Mutations in a minibinder against a bacterial monooxygenase

An aspartate marks the point where a pair of loop glycines runs into a β-strand of the target, a bacterial monooxygenase. The binder is a 92-residue miniprotein. All structures and binding outcomes here come from computed models of the complex, and none is measured.

Target sequence: MSDGKVFLYAEIQVSIPFAELDWAPINLAMKQEKGLNSKTWLSGINTNTIGGFYEFDSRADAKTYAEGYLAHAAKQLGGDLSVKFFDAGVVAEASRGIGSPYYSESRLSNPDRHAEKSKLAVVAETA

Starting binder sequence: GSDIVAGLSEEEVREVIRQLIRIVENLAIGGDEPVKLRVGDQFFVLEPNTPRTIRFLKRIVEELMENVRENGYDPEDYEIAREILEELEELQ

The two are predicted to dock like this:
């Protein structure tokens, strides 16, 4: 079982469209999440779902997030959560070959992602 | 569309069954906790005590029963799954 990079796909069955979601505070909170490198927001086409495609450093970080924050968010929204984990390592060569941004050299050399994830700095500002 | 339990190993089937036993026990006593279920590399969190959740769980159990039969897994697991299905039918 790989301990490396994982993609997490999640969707929550909701009663509101994405356009009504106040996503900006959620993005700020996610920038502090351990091991979360990126999220692409997803809006279901006529399925009343709001979701995400997440990039995590490890399966453990993805699992903690899904069972913690996402489970809590689904309860707050009164919606059903569905999550699937994907091995991001085994598909790397194939994904690079078709232009996936998750495996580019610039992606690996971006130091600002770690700085943006500093929970200590954000806590000091908001506490 | 897709069959949620397709491709599960015998051990993964047993793990889903163990979770379902606990879930049904909690639902039977009127538990208000969200229903959490892991199926292979999938994870679901559902509202308790809704017809939608009961239908979903029944579907999972029916798919497990078929998976056990088709793959020649332990027939005792088929029987346990059938008992779970009966308990779900008692709930809704």
């Amino acid at each position: 079982m790989s301990d490396g990079k994982v993609f997490l796909y999640a969707e929550i069955q909701v009663s509101i469209p994405f356009a009504e979601l106040d996503w900006a505070p959620i993005n700020l909170a996610m920038k502090q999440e351990k091991g979360l490198n990126s999220k692409t927001w997803l809006s279901g086409i006529n399925t009343n779902t709001i979701g995400g495609f997440y990039e995590f450093d490890s399966r453990a970080d993805a699992k903690t997030y899904a069972e913690g924050y996402l489970a809590h968010a689904a309860k707050q929204l009164g919606g059903d959560l569905s999550v699937k984990f994907f091995d991001a390592g085994v598909v790397a060569e194939a994904s690079r070959g078709i232009g996936s941004p998750y495996y580019s050299e610039s992606r690996l050399s971006n130091p600002d992602r770690h700085a943006e994830k500093s929970k200590l700095a954000v806590v000091a500002e908001t506490a | 569309g897709s069959d949620i339990v397709a491709g599960l190993s015998e051990e993964e089937v047993r793990e889903v069954i163990r979770q379902l036993i606990r879930i049904v026990e909690n639902l039977a006593i009127g538990g208000d906790e969200p229903v959490k279920l892991r199926v292979g590399d999938q994870f679901f969190v559902l509202e308790p005590n809704t017809p939608r959740t009961i239908r979903f769980l029944k579907r999972i159990v029916e798919e497990l029963m078929e998976n056990v039969r088709e793959n020649g897994y332990d027939p005792e697991d088929y029987e346990i799954a059938r008992e779970i299905l009966e308990e779900l039918e008692e709930l809704q």

Each trial mutates the incumbent, the best binder so far, and is compared with it. The first incumbent is the starting design, which the models cannot place reliably on the target.

Trial 1. R52K, in the binder's second helix, is predicted to preserve affinity for the target. Lysine keeps the positive charge of arginine, and neither version settles into a dependable pose, so there are no contacts to compare. The starting design stays.

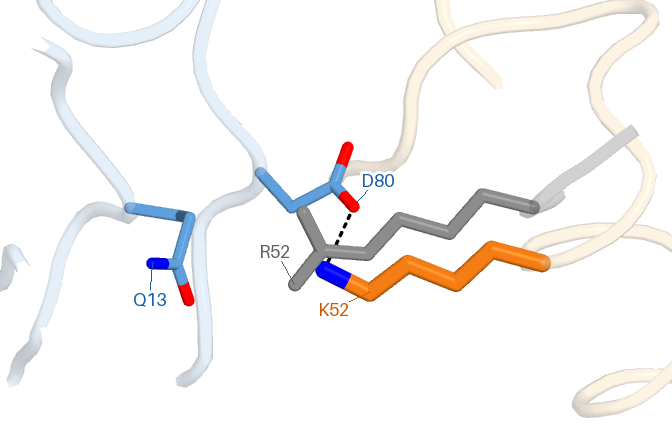
R52K near target Gln13 and Asp80, with the old side chain in gray, the new one in orange and target residues in blue. Here and below, any dashes link polar atoms that lie close in one sampled model; the discussion ignores those that don't recur across predictions.

Trial 2. Given K36V in the first strand, F44K in the second and R52M in the second helix, the variant is expected to fall short of the incumbent in binding. Two positive charges are removed and another replaces an aromatic ring. The pose remains uncertain, and the loss cannot be assigned to any one mutation. All are discarded.

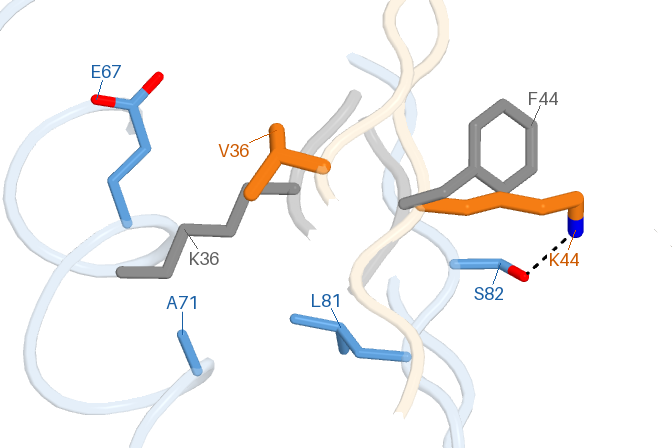
F44K and K36V, with target Glu67, Ala71, Leu81 and Ser82.

Trial 3. With P34W in a loop, F43W in the second strand and R52Q in the second helix, predicted binding comes out weaker. The variant adds bulky rings and loses a charge, but again has no reliable placement from which to read a cause. The set is dropped.

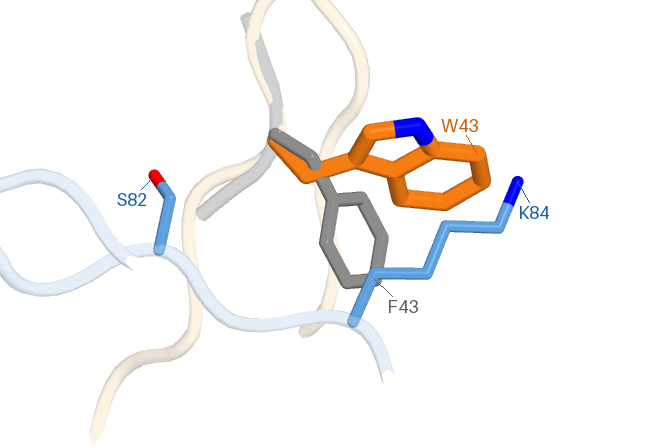
F43W near target Ser82 and Lys84, with the old binder laid onto the new pose.

Trial 4. E47D, in the loop after the binder's second strand, is predicted to leave affinity about unchanged. A contact can now be identified: the backbone of Asp47 hydrogen-bonds to target Asp80. The shorter side chain is still negative and lies near another acid, which may explain why no gain follows. Glu47 stays.

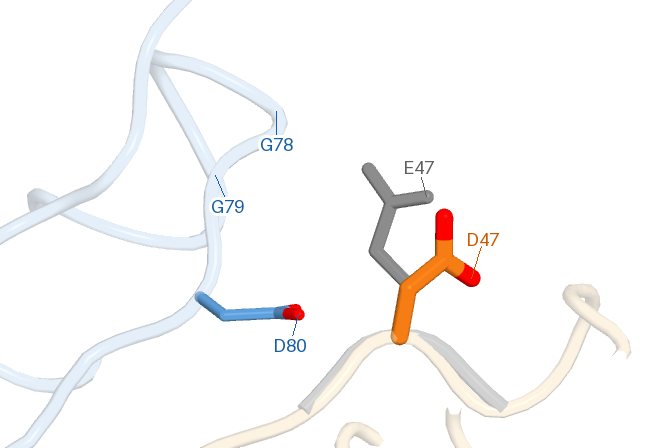
E47D, with target Gly78, Gly79 and Asp80.

Trial 5. Given F43V, the variant is expected to bind less well than the incumbent. Valine suits a β-strand but offers much less nonpolar surface than phenylalanine. Neither binder docks convincingly, so contacts cannot account for the result. Phe43 is retained.

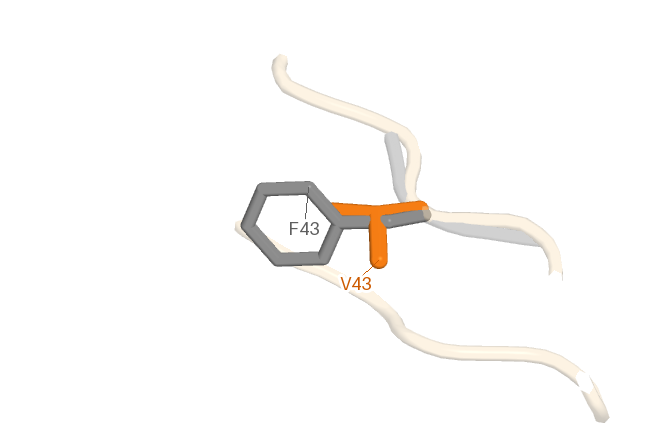
F43V, with the old binder laid onto the new pose and no target residue close enough to draw.

Trial 6. With E47K, predicted binding comes out far stronger. Where the glutamate version has no settled pose, Lys47 forms a salt bridge with target Asp80 and a hydrogen bond to the backbone of target Gly78, while its own backbone also bonds to Asp80. Asp47 makes such a backbone bond without benefit, so the gain probably comes from the long, positive side chain, which replaces repulsion with attraction. This variant becomes the incumbent.

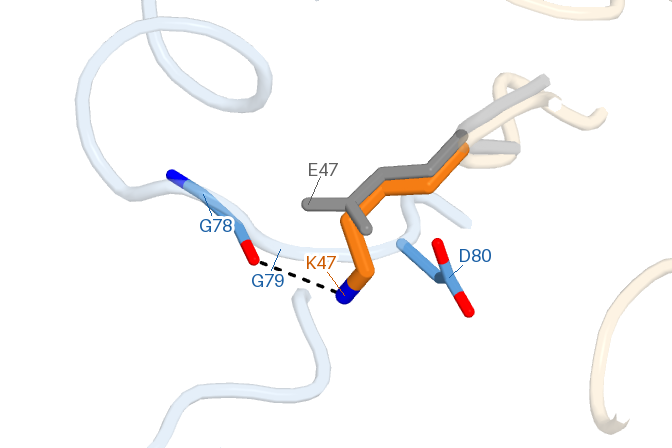
E47K, with target Gly78, Gly79 and Asp80.

Trial 7. F44L, in the second strand, is predicted to reduce affinity. Leucine rests against target Ser82 as phenylalanine does, and binder Phe43 gains contact with target Leu81. However, target Asp80 loses its salt bridge with binder Lys47 and its packing with binder Arg52. The ring may help hold the strand in a position that supports those interactions, and it is kept.

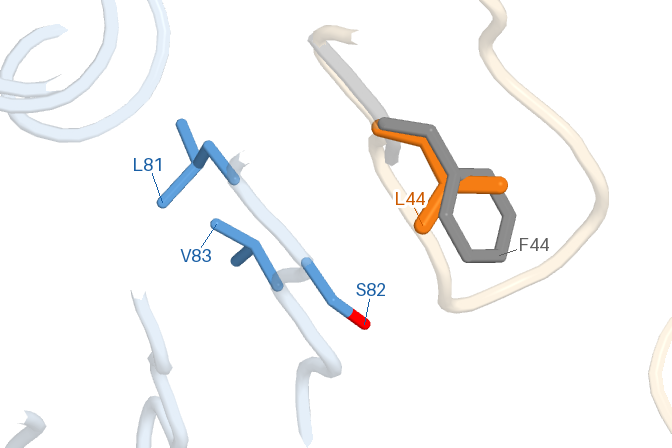
F44L, with target Leu81, Ser82 and Val83.

Trial 8. Given E83R, in the binder's third helix, the variant is expected to equal the incumbent in binding. Neither side chain makes lasting contact with the target, so this charge reversal apparently has no partner to act on. It is not carried forward.

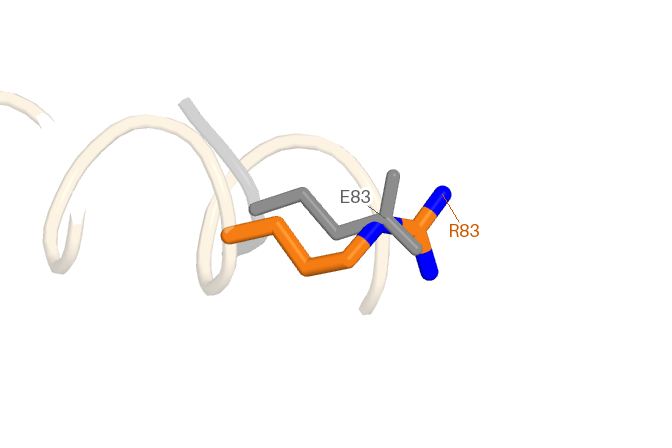
E83R, with no target residue close enough to draw.

Trial 9. With L46V, in the second strand, predicted binding comes out weaker. Both side chains lie against target Asp80, but with valine, binder Arg52 no longer does. New contacts do not compensate: binder Glu33 forms a salt bridge with target Lys75, binder Pro34 meets the same lysine, and binder Phe43 reaches target Leu81. The shorter side chain may support the region around Asp80 less well. Leu46 stays.

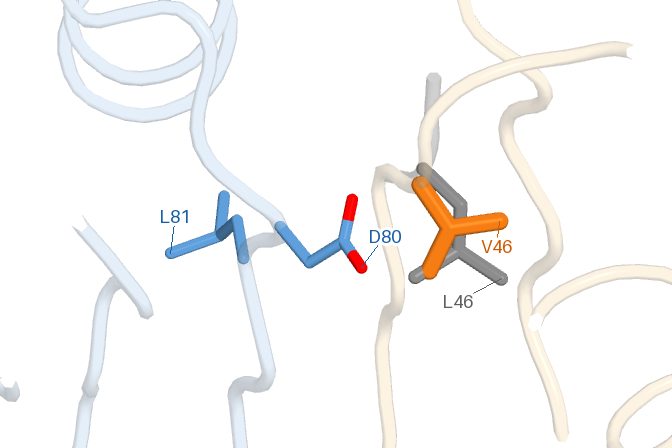
L46V, with target Asp80 and Leu81.

Trial 10. R38W, in the first strand, is predicted to enhance affinity. Arginine only grazes target Glu67, whereas tryptophan lies against target Lys63, Glu67 and Phe85 and hydrogen-bonds to Glu67. The indole plausibly suits this patch because it can cover an aromatic ring and the aliphatic stems of charged residues while still donating a hydrogen bond. Elsewhere, binder Pro34 gains contact with target Lys75, and binder Asp41 loses its packing with target Lys84. Trp38 joins Lys47 in the incumbent.

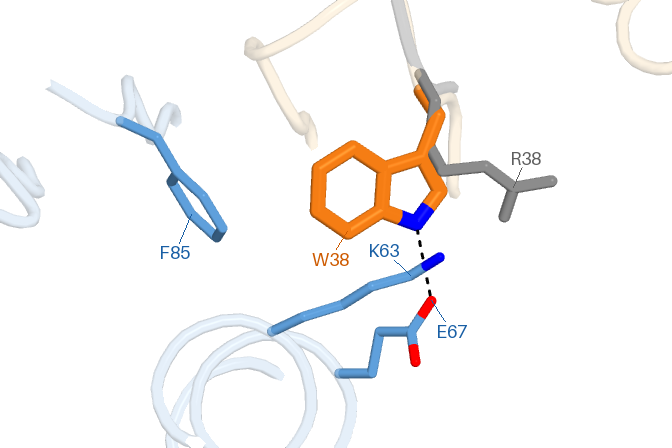
R38W, with target Lys63, Glu67 and Phe85.

Trial 11. Given V45L, in the second strand, the variant is expected to match the incumbent in binding. Both residues nestle against target Ala71 and Leu81 and pair with Leu81 through a main-chain hydrogen bond. The extra carbon appears to be accommodated without reaching a new partner. Val45 remains.

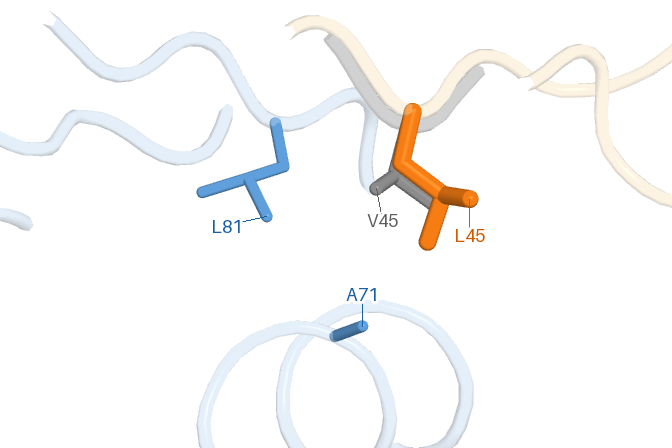
V45L, with target Ala71 and Leu81.

Trial 12. With K36Q in the first strand, L46Y in the second and I84V in the third helix, predicted binding comes out stronger. Gln36, like the lysine, only brushes target Ala71. Tyr46 takes over from leucine against target Asp80, and binder position 84 has no persistent target contact in either form. A broader ring over Asp80 could help, as could removing a positive charge, but the unchanged contacts single out no mutation. All three enter the incumbent.

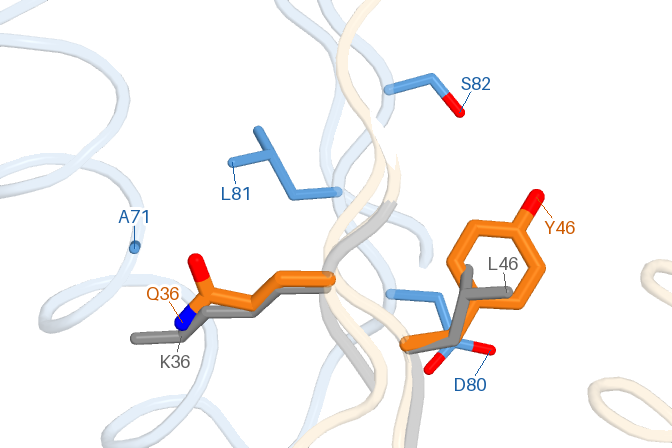
L46Y and K36Q, with target Ala71, Asp80, Leu81 and Ser82.

Trial 13. G31S, in a binder loop, is predicted to make little difference to affinity. Neither residue engages the target consistently, and the loop seems to tolerate a small side chain. Gly31 is kept.

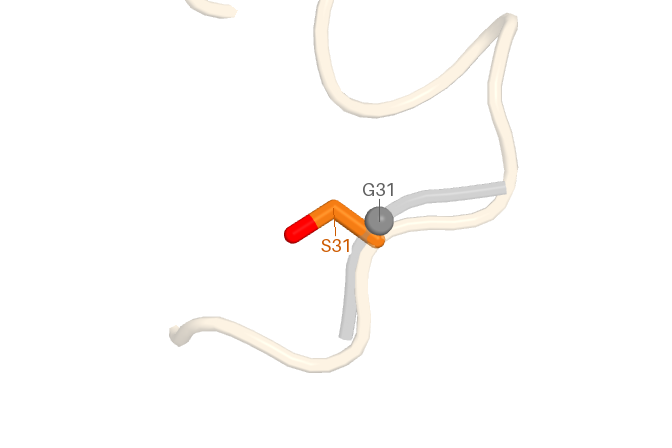
G31S, with no target residue close enough to draw.

Trial 14. Given Y46N, the variant is expected to fall below the incumbent in binding. Asparagine still touches target Asp80, so a change of partner does not explain the loss. Together with the valine result, this suggests that the position needs a larger side chain with more nonpolar surface. Tyr46 stays.

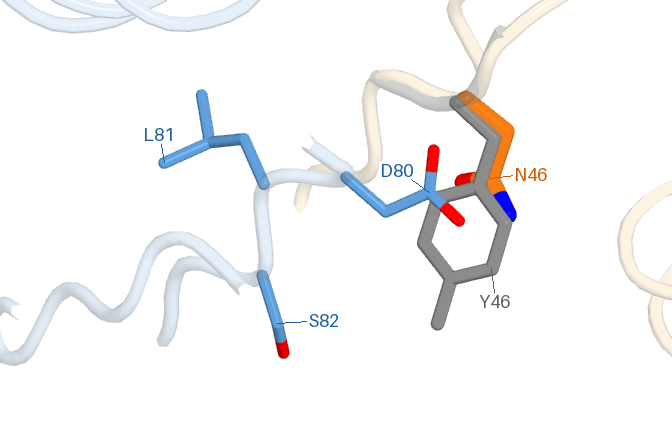
Y46N, with target Asp80, Leu81 and Ser82.

Trial 15. With F43V, now tried in a binder with a defined pose, predicted binding comes out weaker. Phenylalanine spans target Ala66 and Glu67 on a helix and Val83 on the strand. Valine keeps the packing and main-chain hydrogen bond with Val83 but no longer reaches the helix, which is the likely cost. Phe43 is retained.

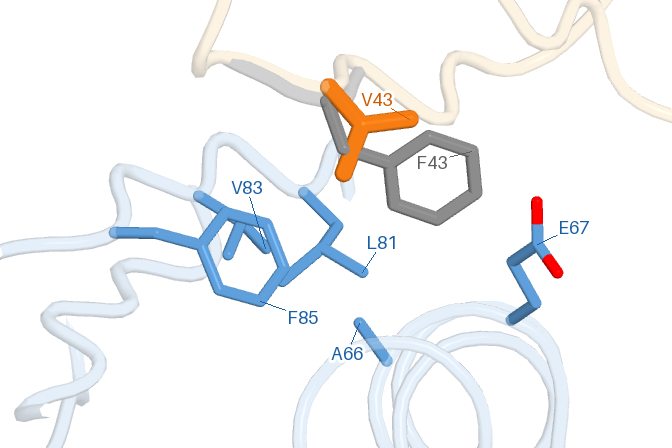
F43V, with target Ala66, Glu67, Leu81, Val83 and Phe85.

Trial 16. Y46F is predicted to preserve affinity. Either ring sits against target Asp80, so the tyrosine hydroxyl appears dispensable. Elsewhere, binder Asp41 trades its salt bridge with target Arg59 for packing with target Lys84, and binder Arg52 loses contact with target Gln13, with little net effect. The incumbent is unchanged.

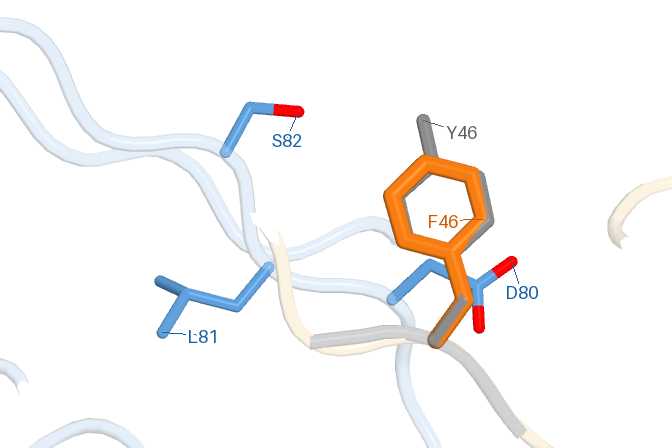
Y46F, with target Asp80, Leu81 and Ser82.

The best design overall is the variant from trial 12, carrying K36Q, R38W, L46Y, E47K and I84V. It is predicted to bind far better than the starting design, and its interface is modelled with confidence.

Final binder sequence: GSDIVAGLSEEEVREVIRQLIRIVENLAIGGDEPVQLWVGDQFFVYKPNTPRTIRFLKRIVEELMENVRENGYDPEDYEIAREVLEELEELQ

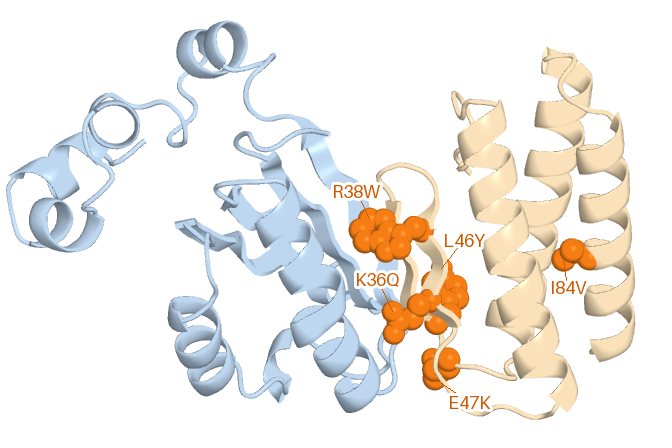
The final complex, with the target in pale blue, the binder in pale orange and side chains that differ from the start as orange spheres.

The predictions favor a binder that pairs edge to edge with the target's strand, through main-chain hydrogen bonds from binder Asp41, Phe43 and Val45 to target Phe85, Val83 and Leu81, respectively. At one end, they favor lysine at binder position 47 to engage target Asp80 and the Gly78 backbone, with binder Arg52 also forming a salt bridge to Asp80. At the other, they favor tryptophan at position 38 over target Lys63, Glu67 and Phe85.

Between these anchors, the preferred binder side chains are phenylalanine at 43 to reach the target helix, phenylalanine at 44 over target Ser82, valine or leucine at 45, and a large residue such as tyrosine or phenylalanine at 46. The predictions argue against an acid at 47 and against shrinking 43, 44 or 46, even when the smaller residue still touches the target. The substitutions tried at binder positions 31 and 83, away from the interface, offer no predicted gain.